Substitutions in a nanobody against Clostridium FliT

The target is the flagellar protein FliT from Clostridium: MNNEMERYKELSKSMLDALEKEDYDEFDSLLYKRQEIIDSFTENNDSDYFEVLYDKYDIKSIDMKMKRLLRKYIENTKTEIKEYKLKMQSNESYISVKKENINIFSKRV

The starting nanobody, numbered sequentially along its chain: EVQLVESGGGLVQPGGSLRLSCAASGFLFFLYAMSWVRQAPGKGLEWVATISDFDGDTDYVDSVKGRFTISRDNAKKSLYLQMNSLRAEDTAVYYCAATNEFLALLGGGFMYRGQGTLVTVSS

All structures and effects described here come from computational prediction, not from measurement.

D57I and A104R, placed together in the starting nanobody, seem favorable to predicted binding. In CDR2, Asp57 forms a salt bridge with target Arg71, whereas isoleucine packs against that side chain. In CDR3, the uninvolved Ala104 becomes an arginine close to the same Arg71, which would ordinarily be repulsive. The pose shifts and binder Asp53 gains a salt bridge to target Lys67, so the benefit may be indirect, and neither substitution can take the credit alone. This mutant becomes the parent.

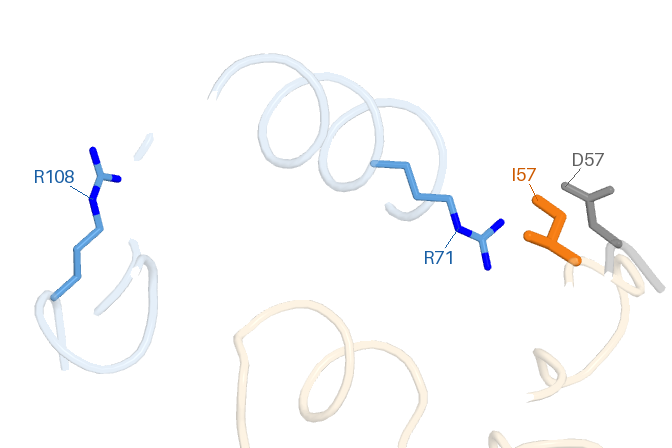
D57I beside target Arg71 and Arg108, with the old side chain gray, the new one orange and target residues blue. Throughout, dashed lines are the polar contacts of just the one model drawn; the description keeps to bonds found in a majority of the models.

One would expect the D53N/F102L mutant to bind more weakly than the parent. Neutralizing Asp53 removes its salt bridge to target Lys67. In CDR3, leucine at 102 keeps target Phe27, Met66 and Lys67, but trades Leu31 and Asp63 for Leu70. Either change could account for the loss in this pair, and the parent stays.

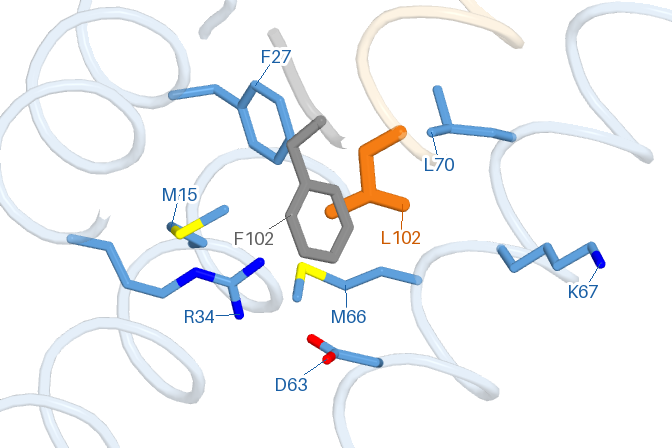
F102L among target Phe27, Asp63, Met66, Lys67 and Leu70.

If F102N is introduced, binding is predicted to weaken greatly. The parent's phenylalanine spans target Phe27, Leu31, Asp63, Met66 and Lys67, while asparagine retains only Phe27 and Leu31. A small polar amide is probably a poor match for this largely hydrophobic site, where it must shed water with little in return.

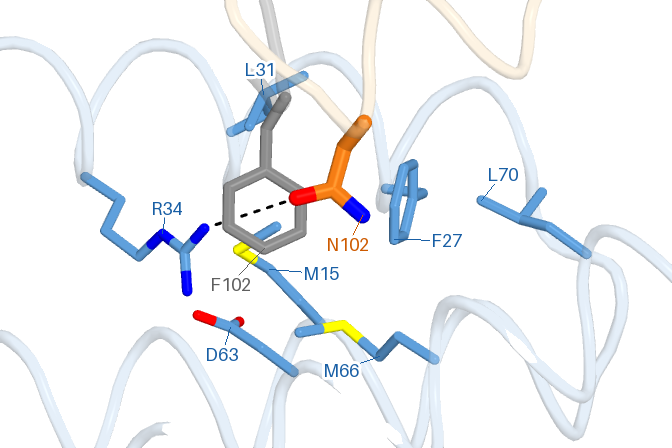
F102N with target Phe27, Leu31, Asp63 and Met66.

With L28D, the nanobody is expected to bind far less tightly. Leu28 in CDR1 rests against target Ile38, Ser47 and Phe50. Aspartate hydrogen-bonds to the serine but loses both hydrophobic partners, which suggests that nonpolar packing is worth much more here than a polar bond.

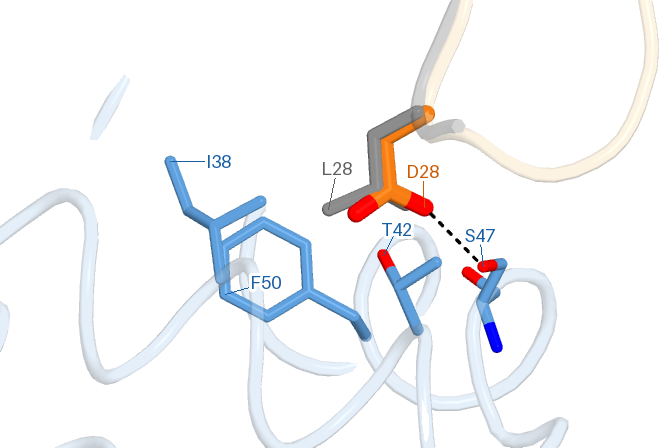
L28D near target Ile38, Ser47 and Phe50, with the parent laid onto the new pose.

Placed in the parent, L28P and F102L together appear to favor binding in the model. Proline keeps the contacts with target Ile38, Ser47 and Phe50 and may also stiffen CDR1. Leu102 lies against target Leu31, Met66 and Lys67, giving up Phe27 and Asp63. The contacts do not explain the gain, but leucine is evidently acceptable at 102 in this setting, which casts suspicion on D53N in the earlier pair. Both substitutions are carried forward.

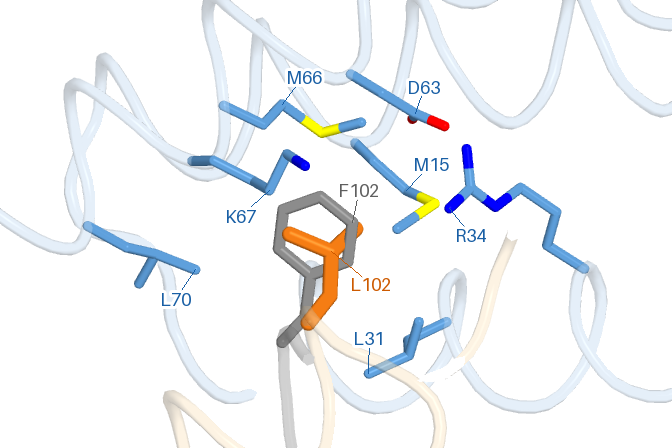
F102L with target Leu31, Asp63, Met66 and Lys67.

The N100Q mutant would be expected to bind more tightly than this parent. Asn100 in CDR3 only grazes target Leu31, Gln35 and Ile38. Glutamine, one methylene longer, settles against Gln35, while binder Met111 loses its contact with that residue. The extra reach plausibly gives a better fit, and Gln100 joins the parent.

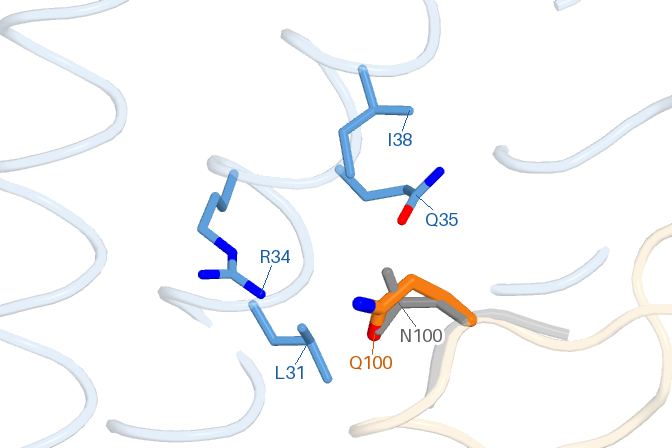
N100Q near target Leu31, Gln35 and Ile38, with the previous parent laid onto the new pose.

Introducing Y112I is predicted to weaken binding sharply. Tyr112 in CDR3 merely brushes target Asp39, Thr42 and Lys107, and isoleucine makes no lasting contact, a local difference that hardly explains so large an effect. However, the pose moves and binder Asp55 loses its salt bridge to target Lys67. The tyrosine may help hold the loop in its binding shape.

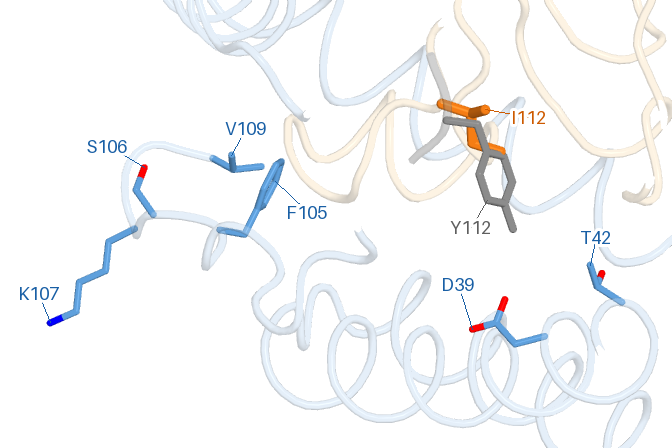
Y112I with target Asp39, Thr42 and Lys107.

With F54W, the nanobody is expected to bind about as tightly as before. Phe54 in CDR2 lies on target Lys60 and Met64, and the larger indole also reaches Asp63 and Lys67. Meanwhile binder Leu102 loses target Met66 and Lys67, so gains in one loop may be offset in another. The parent keeps phenylalanine.

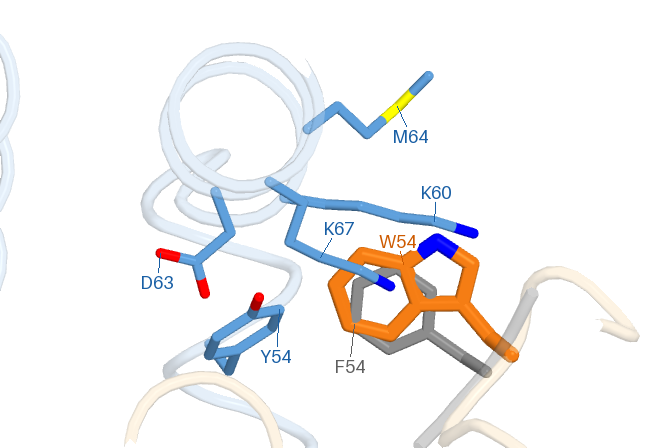
F54W against target Lys60, Asp63, Met64 and Lys67.

L31K seems inconsequential for predicted binding. Binder Leu31 in CDR1 touches target Ile38, Phe50 and Tyr54. Lysine keeps Tyr54 and forms a salt bridge with target Asp63, but also approaches the positive charge of target Arg34. The new ion pair probably just compensates for the repulsion and lost packing, and the substitution is not kept.

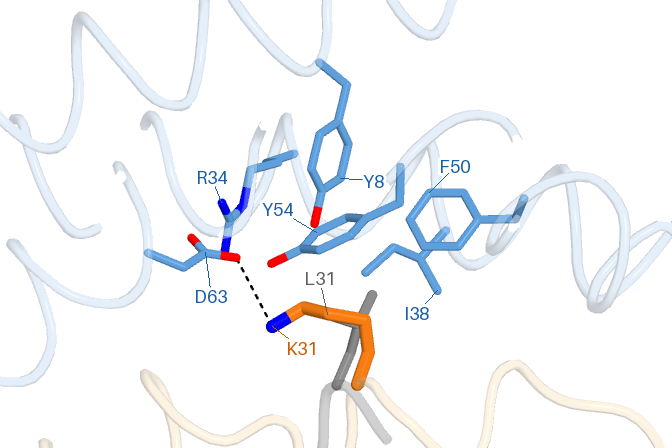
L31K among target Arg34, Ile38, Phe50, Tyr54 and Asp63.

One would expect the Q100T mutant to bind about as well as the parent. The shorter threonine scarcely reaches target Gln35, but in the shifted pose binder Met111 returns to that residue and binder Phe110 meets target Ile104. These contacts may stand in for the glutamine's packing, so length at 100 is not the whole story. Gln100 stays.

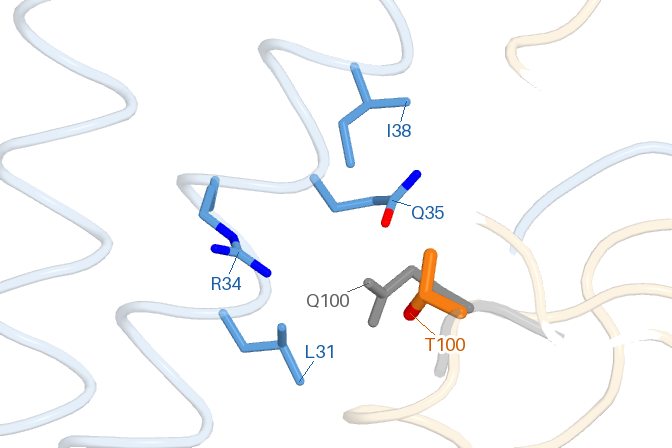
Q100T near target Leu31, Arg34, Gln35 and Ile38.

If F30K and G109W are introduced together, modelled binding weakens. Phe30 in CDR1 covers target Phe50, Glu51 and Tyr54. Lysine keeps Glu51, adding a backbone hydrogen bond to it and a salt bridge to target Asp55, but leaves both aromatic rings. In CDR3, where Gly109 has no stable partner, tryptophan hydrogen-bonds to the backbone of target Met88 and lies against Gln89 and Glu92. Binder Leu31 and Leu102 also lose target Ile38 and Leu31, respectively. Lost hydrophobic packing may outweigh the additions, though the two substitutions cannot be separated.

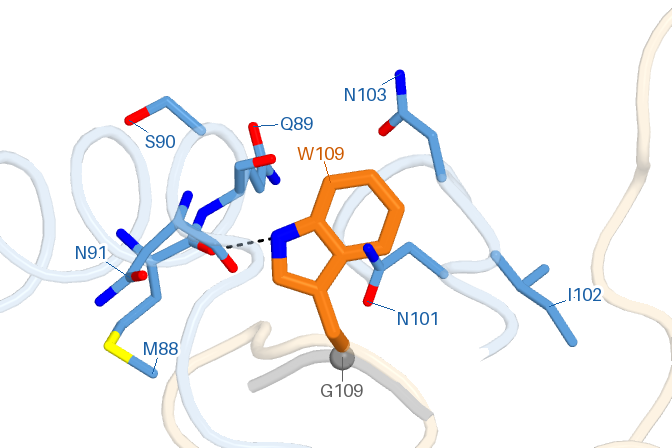
G109W near target Met88 and Gln89, with the parent laid onto the new pose.

With F30G and F54Q, the nanobody is expected to bind less tightly. Gly30 retains only a glancing contact with target Glu51, and Gln54 replaces packing on target Lys60 and Met64 with a hydrogen bond to Lys60. The same two binder leucines lose their contacts, and binder Asp55 parts from target Lys67. Again, new hydrogen bonds do not appear to make up for lost aromatic packing, though either ring could be the important one.

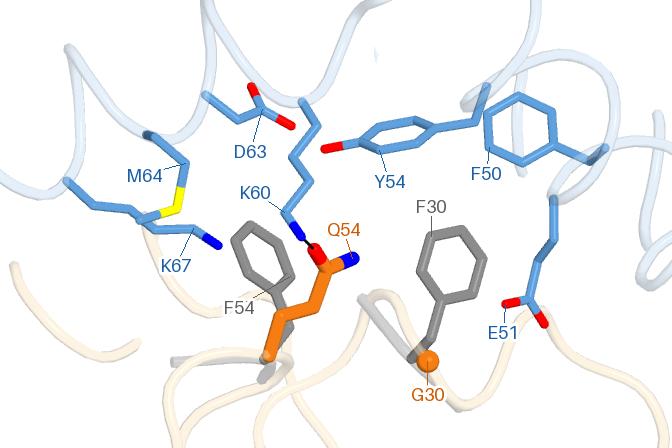
F30G and F54Q with target Phe50, Glu51, Tyr54, Lys60 and Met64.

The combination of D53Y and D55E looks unfavorable to predicted binding. In the parent, both aspartates pair with target Lys67, and Asp55 also pairs with target Arg71. Tyr53 finds no steady partner, while Glu55 keeps Lys67 and touches Met64 but loses Arg71. Although binder Glu101 picks up a salt bridge to Lys67, the two short carboxylates seem better matched to this basic patch.

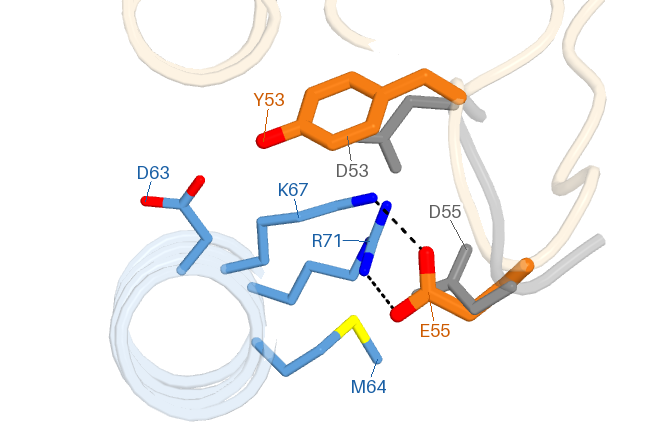
D53Y and D55E near target Met64, Lys67 and Arg71.

The L31I mutant would be expected to bind much as the parent does. The branched isoleucine holds target Tyr54 but loses Ile38 and Phe50. CDR3 contacts reshuffle, including a new hydrogen bond from Gln100 to target Gln35, which may compensate. Position 31 thus tolerates both lysine and isoleucine, and leucine is retained.

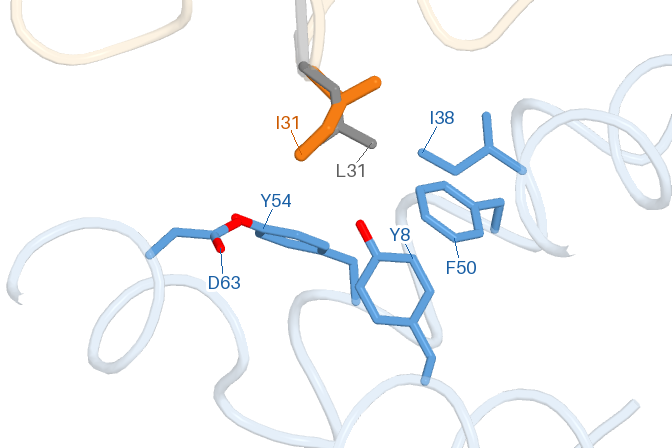
L31I with target Ile38, Phe50 and Tyr54.

If L103F is introduced, binding is predicted to improve. Leu103 in CDR3 touches only target Leu31, whereas phenylalanine extends across target Leu31, Tyr32 and Gln35. The broader ring probably helps by covering more of this helix while leaving the other contacts intact. This mutant becomes the parent.

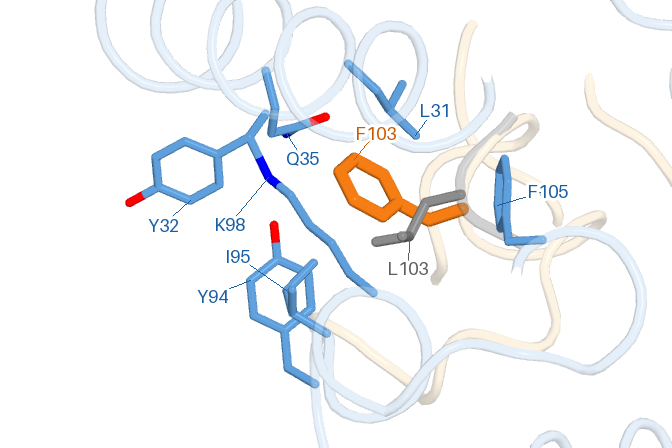
L103F against target Leu31, Tyr32 and Gln35.

With Y32T and L105V, the nanobody is expected to bind far less tightly. Binder Tyr32 in CDR1 hydrogen-bonds to target Gln35 and leans on Ile38, and threonine does neither. In CDR3, shortening Leu105 to valine preserves contact with target Leu70 but loses Lys67. Both replacements seem too short for their sites, although their shares of the loss are unknown.

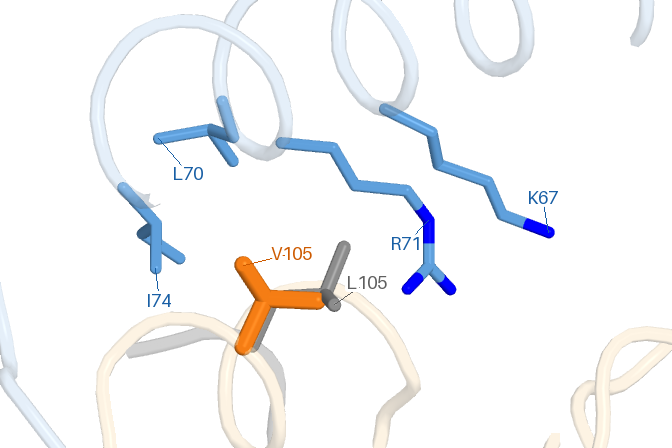
L105V with target Lys67, Leu70, Arg71 and Ile74.

The best design of the series carries L28P, D57I, N100Q, F102L, L103F and A104R, and has a confidently modelled interface with far better predicted binding than the start: EVQLVESGGGLVQPGGSLRLSCAASGFPFFLYAMSWVRQAPGKGLEWVATISDFDGITDYVDSVKGRFTISRDNAKKSLYLQMNSLRAEDTAVYYCAATQELFRLLGGGFMYRGQGTLVTVSS

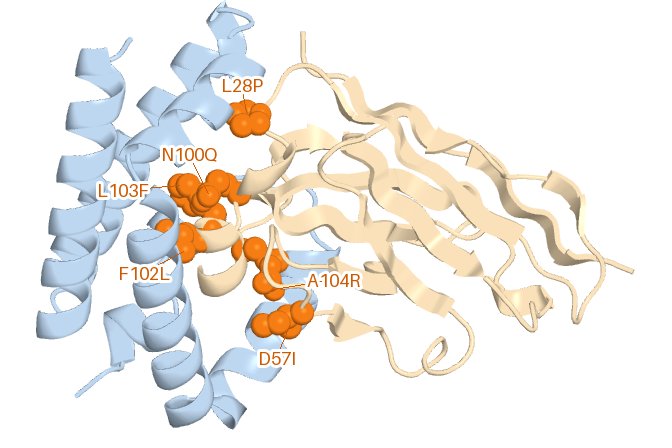
The final complex, with the target pale blue, the nanobody pale orange and side chains that differ from the start as orange spheres.

The predictions favor a binder that covers two hydrophobic areas of FliT and meets its basic patch with carboxylates. Against target Ile38, Phe50 and Tyr54, they favor proline or leucine at binder position 28, phenylalanine at 30 and a tyrosine at 32 that also bonds to target Gln35, while position 31 is more forgiving. Around target Leu31, Tyr32, Met66 and Leu70, they favor leucine or phenylalanine at 102, phenylalanine at 103 and leucine at 105, with glutamine or threonine at 100. Target Lys67 and Arg71 are best served by aspartates at 53 and 55, flanking an aromatic residue at 54. Several of these preferences rest on paired substitutions, as does the case for Ile57 and Arg104.

The clearest things to avoid are aspartate at 28, asparagine at 102 and isoleucine in place of Tyr112, however peripheral that tyrosine looks. In general, exchanging hydrophobic packing for a hydrogen bond or salt bridge brings no predicted gain against this target.